# Side-chain swaps in a minibinder against an archaeal phosphoribosyl-ATP pyrophosphatase

Target, phosphoribosyl-ATP pyrophosphatase: MRTDVSIIREVYDVIEDRKKNPKKGSYVCSLLSDANGRILKKIEEESGELIMAAKSGDRKDIIHESADLIFHTLVVLAANDIPLEDVLNELKSRRDYNCRRKE

Starting 91-residue minibinder: SRKDKERLIRILRRILANAAEEDPQEVLHALLEVLEEAEKKGVLSPKQARRKKSFVNMLDFWVGSPEMSDEEALERIRELIRAIIELIRRN

The predicted pose of the binder on its target:
Amino acid sequence: MRTDVSIIREVYDVIEDRKKNPKKGSYVCSLLSDANGRILKKIEEESGELIMAAKSGDRKDIIHESADLIFHTLVVLAANDIPLEDVLNELKSRRDYNCRRKE
Amino acid sequence: SRKDKERLIRILRRILANAAEEDPQEVLHALLEVLEEAEKKGVLSPKQARRKKSFVNMLDFWVGSPEMSDEEALERIRELIRAIIELIRRN
């Protein structure tokens, strides 16, 4: 059965909930509160792992590392108070760029 | 070593046996500690340990959300512990 892209919205909403309702010991909360830049280190790590997976052509590794990178990107958005919709609208805007009135 | 494997499996079996009586978050934290030790001792490769830690962290993420009941959380935690035990045995 085909998985709907709504799972990305579900994940983002849970991240937002954890930001508003922090839980002691939660992995996501530790990333959201991180004075040490742990989330940025995770982005660097996951990006490198995806690159290596792509070079090897290992399908399962590519899937796993892509999911990890997507997840942590959503955490970055929430940590910076950027609504998921802003990123989605940016992508949509690029699709329509040639037809937009100049602003 | 074989002794390291046997020790880690005993710890995991004890965690598994007590999981129903513990806070799910504390169980998941204990699993992260076991995975860190398994990597340090060479019982799991860095890749194996990283992959299992990712599953632990993702389960931690869903525990307590409306999408996962307490009963489902316990079932998923037990499955993960058994998978870690089996992975250690195969190595």

The site spans helical stretches of the target and a loop from K23 to S26. The binder initially meets it mainly through helix 3, with basic side chains facing the target's acidic E46, E49, D61 and E65, and hydrophobic ones facing I7, V11, V14 and F71.

All structures, and the effect of every swap, come from computation rather than measurement. Each mutant is made from the best design so far, called the template, and its swaps are carried forward only where stated.

## 1. Position 67

Swapping E to Y at position 67 is predicted to strengthen association with the target relative to the starting design. In the loop after helix 3, the binder's E67 sits near the like-charged target E10. Tyrosine removes that likely repulsion and packs against target E10 and V14. This mutant becomes the template.

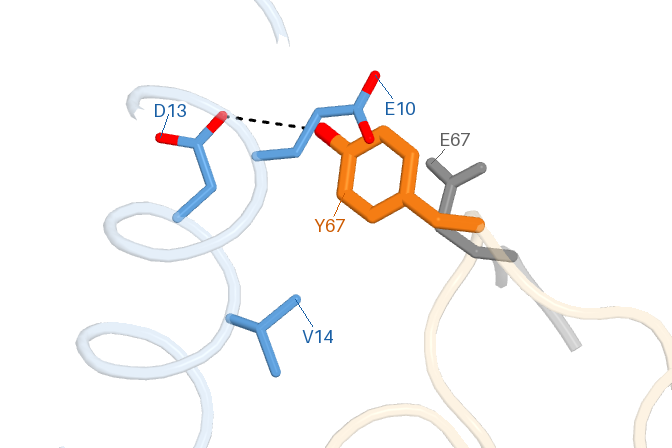
E to Y at position 67, with the old side chain in gray, the new one in orange and target E10, D13 and V14 in blue. In every panel, a dashed line is a polar contact in that particular model; the discussion ignores those that don't recur across predictions.

## 2. Positions 61 and 67

The predicted affinity conferred by F to G at position 61 with Y to A at position 67 trails that of the template. The binder's F61, in helix 3, covers target V11, V14, I15, V28 and F71, whereas glycine keeps only the main-chain hydrogen bond to target R18. Alanine still touches target E10 but loses V14. Reduced hydrophobic burial probably outweighs the contacts gained elsewhere, though the two swaps cannot be separated.

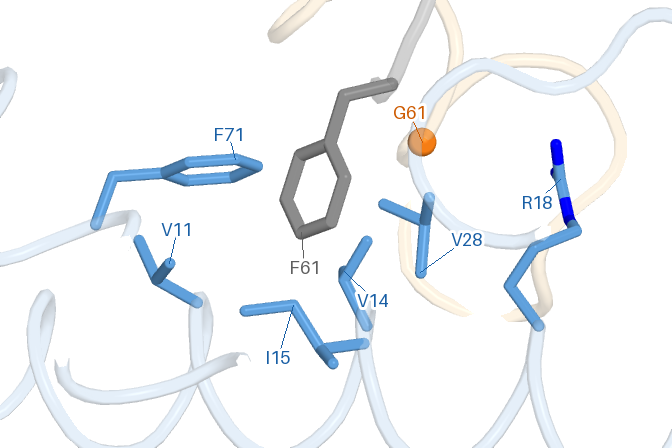
F to G at position 61, beside target V11, V14, I15, R18, V28 and F71.

## 3. Positions 61 and 65

With F to W at position 61 and S to R at position 65, the target is predicted to be engaged far worse than by the template. Both original residues touch target V14, but no reliable bound arrangement emerges for the mutant. Tryptophan may overfill the hydrophobic patch, or a long, charged arginine may not suit the binder's loop there.

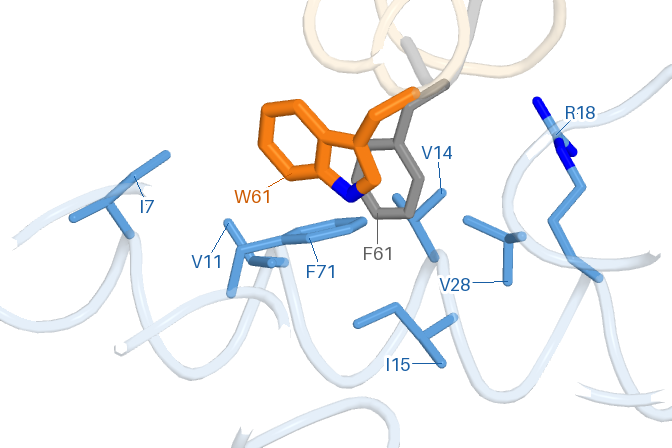
F to W at position 61, with target I7, V11, V14, I15, R18, V28 and F71.

## 4. Position 57

The mutant with N to P at position 57 falls far below the template in predicted binding. The binder's N57 rests against target Y27, and with proline the complex cannot be modelled with confidence. Proline lacks the amide hydrogen needed within a helix, so it may distort helix 3, which bears most of the interface.

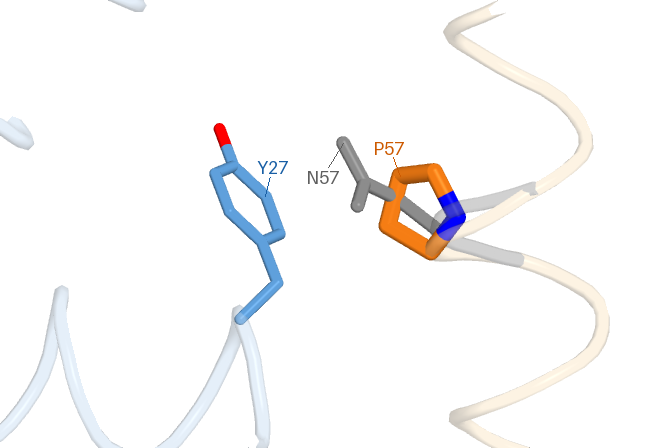
N to P at position 57, next to target Y27.

## 5. Position 57

With N to D at position 57, the binder's modelled hold on the target is weaker. Aspartate still contacts target Y27, and binder D60 gains a salt bridge to target K23. However, binder R50 loses its bridge to target E46 and its packing on E49, and binder H29 leaves target G25. The added charge may shift how the binder sits.

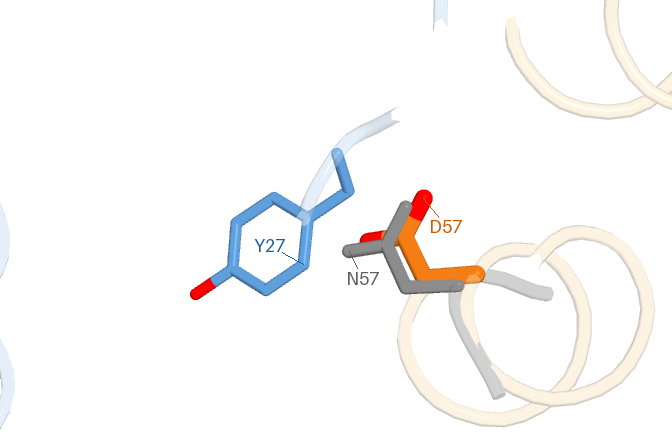
N to D at position 57, next to target Y27.

## 6. Position 47

With K to R at position 47, the binder is expected to bind about as tightly as the template. Arginine, in helix 3, preserves lysine's salt bridge to target D61 and adds one to target E49, while binder Q25 loses a hydrogen bond to the target's K24 backbone. The extra bridge brings no evident net benefit, and lysine stays.

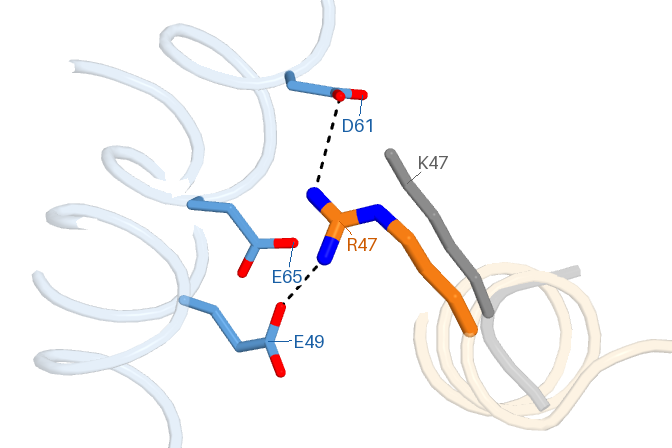
K to R at position 47, facing target E49, D61 and E65.

## 7. Positions 60 and 61

Swapping D to N at position 60 and F to V at position 61 strengthens the predicted association relative to the template. The binder's D60 only grazes the target, whereas asparagine hydrogen-bonds to the backbone of target G25 and Y27 and packs against S26 and Y27. Its amide can donate hydrogen bonds, which a carboxylate cannot. Valine covers less than phenylalanine but retains target V14, F71 and the main-chain bond to R18. Neither swap is tested alone, and both enter the template.

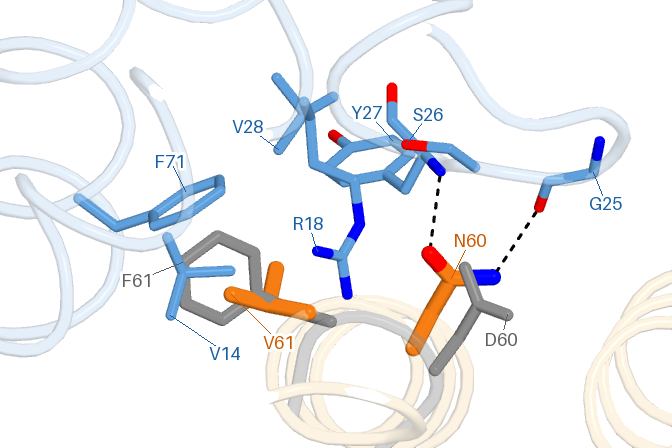
D to N at position 60 and F to V at position 61, among target V14, R18, G25, S26, Y27, V28 and F71.

## 8. Position 51

The computed affinity conferred by R to Y at position 51 falls short of the template's. The binder's R51, in helix 3, forms salt bridges with target D61 and E65 and both hydrogen-bonds to and packs against H64. Tyrosine retains only the packing, suggesting that this acidic patch needs the positive charge.

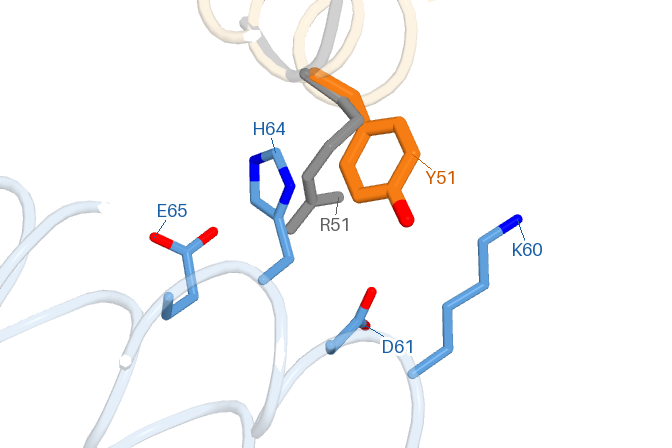
R to Y at position 51, near target K60, D61, H64 and E65.

## 9. Position 67

With Y to Q at position 67, the target is predicted to be engaged less well. In the current template, the binder's Y67 lies against target E10 and V14 and hydrogen-bonds to D13. Glutamine makes only glancing contact. Since it is also neutral, tyrosine's advantage probably extends beyond charge removal to its ring and hydroxyl.

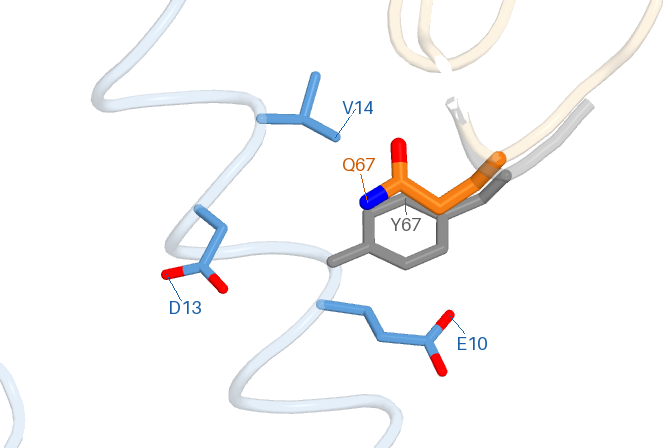
Y to Q at position 67, beside target E10, D13 and V14.

## 10. Position 60

The mutant with N to S at position 60 underperforms the template in predicted binding. Serine keeps the hydrogen bond to the target's Y27 backbone and gains a main-chain bond to R18, but loses the bond to G25 and the packing on S26 and Y27. Binder W62 also leaves target V14. Serine appears too short to replace the amide.

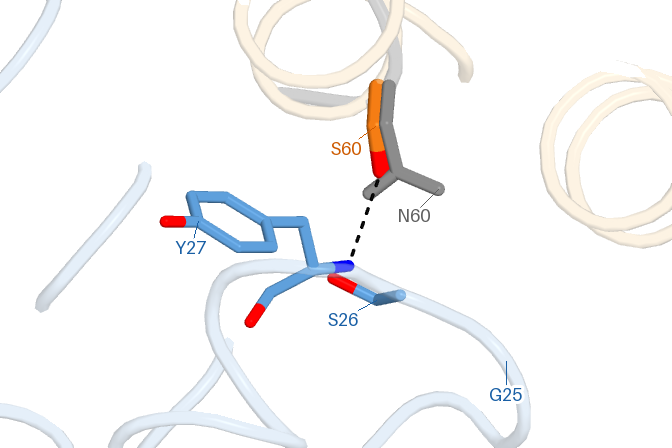
N to S at position 60, against target G25, S26 and Y27.

## 11. Position 25

With Q to F at position 25, the binder's computed hold on the target is stronger. The binder's Q25, in helix 2, only brushes the target's loop. Phenylalanine packs against target K23, G25 and S26, plausibly because a flat ring can lie over the backbone that glycine leaves exposed. The swap joins the template.

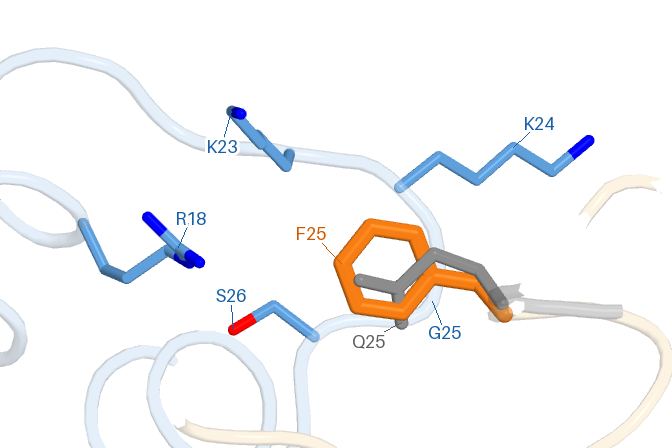
Q to F at position 25, with target R18 and loop residues K23 to S26.

## 12. Position 47

With K to R at position 47, now on the updated template, the binder is expected to bind roughly as tightly as before. Both residues form a salt bridge with target D61, so either positive side chain seems to serve. Lysine is retained.

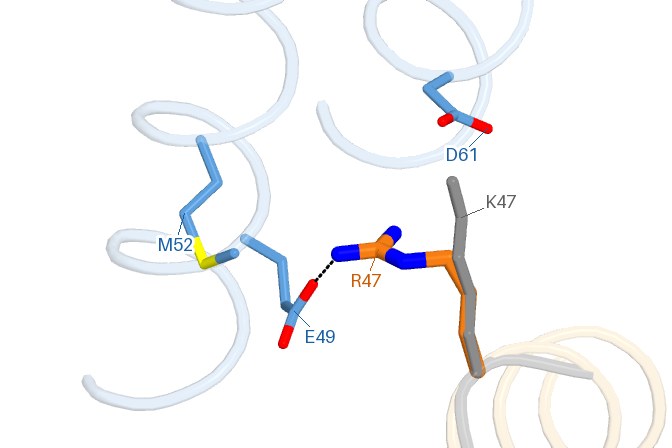
K to R at position 47, near target E49, M52 and D61.

## 13. Position 62

Relative to the template, W to K at position 62 greatly weakens the predicted association. The binder's W62, at the end of helix 3, spreads across target I7, E10, V11 and V14. Lysine finds no persistent contact, despite the nearby glutamate, and binder Y67 loses its bond to target D13. This largely nonpolar surface appears to need a broad hydrophobic partner.

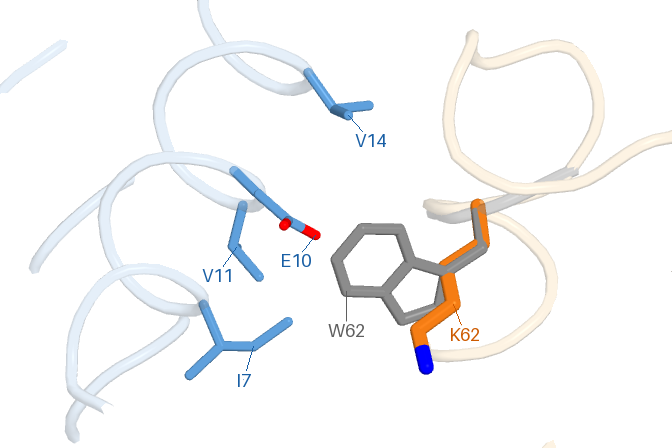
W to K at position 62, over target I7, E10, V11 and V14.

## 14. Positions 25 and 65

The predicted affinity conferred by F to D at position 25 with S to D at position 65 lags far behind the template's. The binder's D25 gives up the ring's packing and only skims target K24, while D65 loses serine's contact with target V14. Binder Y67 moves from target E10 and D13 toward D17 and R18. Both regions are disturbed, and either swap could contribute.

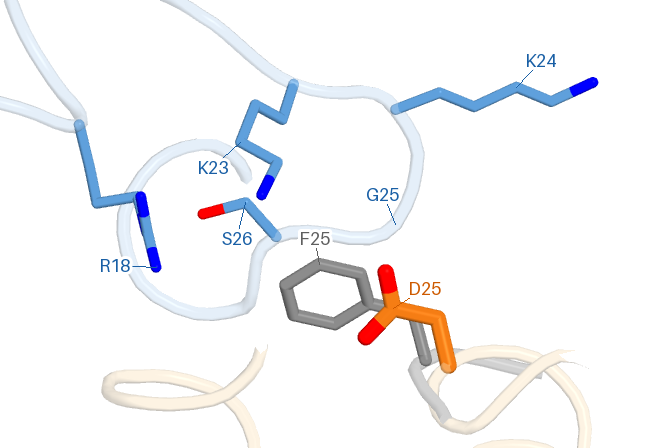
F to D at position 25, with target R18 and K23 to S26.

## 15. Positions 51 and 60

With R to N at position 51 and N to S at position 60, modelled engagement of the target is far poorer. The binder's N51 loses the salt bridge to target D61 and scarcely reaches H64, while S60 repeats the losses of mutant 10. The drop is larger here than in that mutant, suggesting an added cost from removing arginine, although the templates differ.

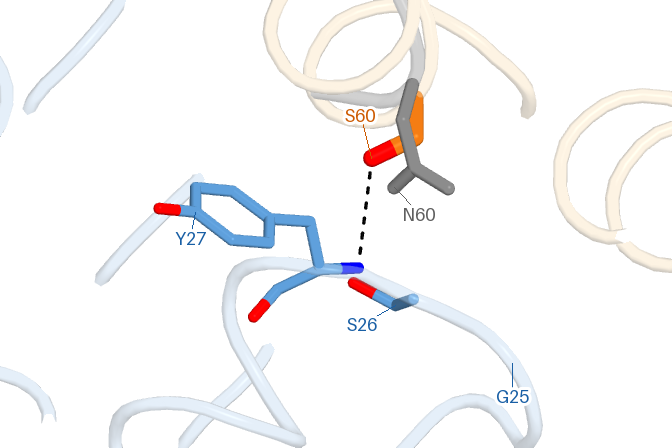
N to S at position 60, beside target G25, S26 and Y27.

## 16. Positions 25 and 51

The mutant with F to M at position 25 and R to L at position 51 underperforms the template in computed binding. Flexible methionine makes only faint contact with target R18, K24 and G25, where the ring packed against the loop. Leucine still meets target H64 but cannot pair with D61. Each change is a plausible cause.

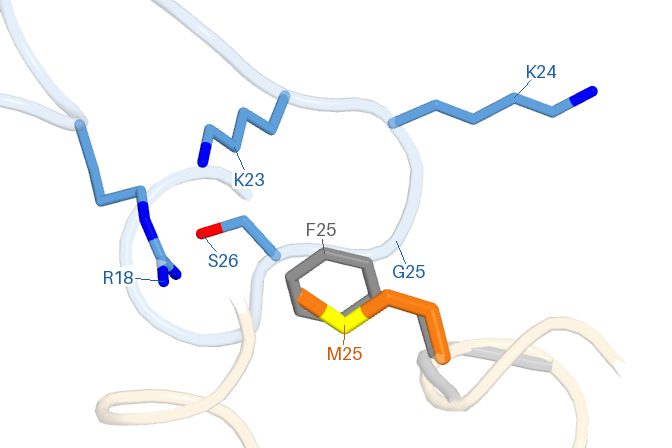
F to M at position 25, near target R18 and K23 to S26.

## 17. Position 65

With S to D at position 65 alone, the binder's predicted hold is weaker. Aspartate leaves target V14 and only grazes K23, and binder Y67 again trades target E10 and D13 for D17. A charge beside hydrophobic V14 may displace the binder's loop. The milder loss than in mutant 14 suggests that removing F25 also mattered there.

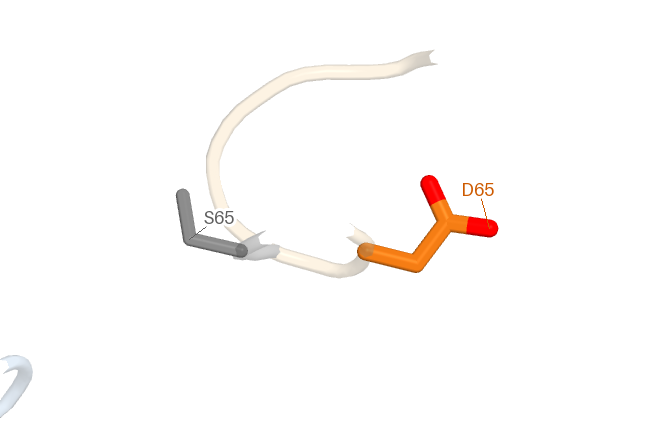
S to D at position 65, with the old binder laid onto the new pose and no target residue near enough to draw.

## 18. Positions 51 and 58

With R to Y at position 51 and M to F at position 58, the binder is expected to bind less tightly. Tyrosine packs against target D61 and H64, but offers D61 a hydrogen bond in place of a salt bridge. In helix 3, binder F58 keeps methionine's contact with target F71 and adds V11, while binder F55 loses target H64. The tyrosine swap was already unfavorable in mutant 8, so the effect of F58 remains uncertain.

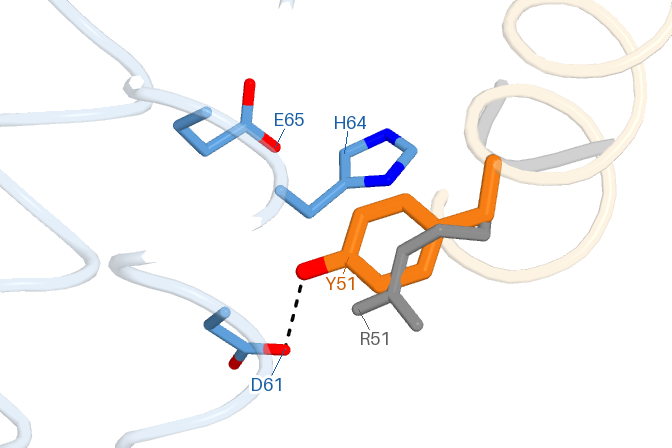
R to Y at position 51, facing target D61, H64 and E65.

## 19. Position 57

Relative to the template, N to M at position 57 weakens the modelled association. Methionine packs against target Y27 as asparagine does, so the contacts do not explain the difference.

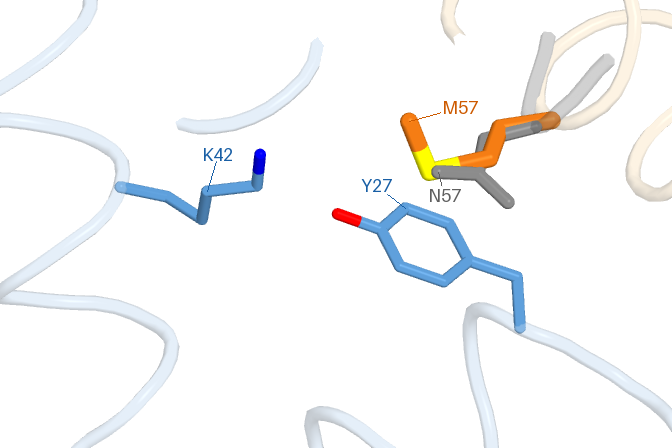
N to M at position 57, with target Y27 and K42.

## Final design and target preferences

The best design is mutant 11, predicted to bind far better than the starting design through a confidently modelled interface. It carries Q to F at position 25, D to N at position 60, F to V at position 61 and E to Y at position 67.

Final sequence: SRKDKERLIRILRRILANAAEEDPFEVLHALLEVLEEAEKKGVLSPKQARRKKSFVNMLNVWVGSPYMSDEEALERIRELIRAIIELIRRN

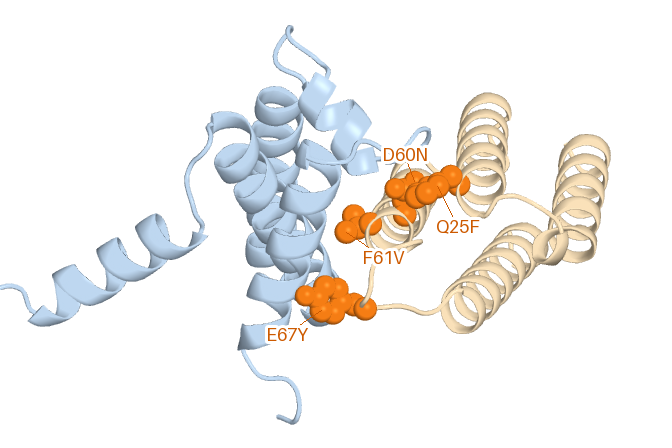
The final complex, with the target in pale blue, the binder in pale orange and side chains that differ from the start as orange spheres.

Against the target's acidic patch, the predictions favor positive binder residues: K or R at position 47 and R at 51, both pairing with target D61. Binder R50, never varied, bridges target E46, E49 and E65.

On the hydrophobic surface of target I7, V11, V14 and F71, they favor W at binder position 62, with nonpolar neighbors at 58 and 61. Valine suffices at 61 when paired with N60. A small, neutral S65 and an aromatic Y67 extend the cover of target V14, with the tyrosine also reaching target D13.

Along the target's stretch from K23 to Y27, they favor a flat ring at binder position 25, an amide at 60 to bond with the target's backbone, and the original asparagine at 57.

The predictions disfavor neutral replacements for binder R51, lysine at 62, serine at 60, glutamine at 67, proline or methionine at 57, and acidic residues at 57, 65 and 67. Glycine or tryptophan at 61, arginine at 65, and aspartate or methionine at 25 also fare poorly, though each appears only alongside another swap.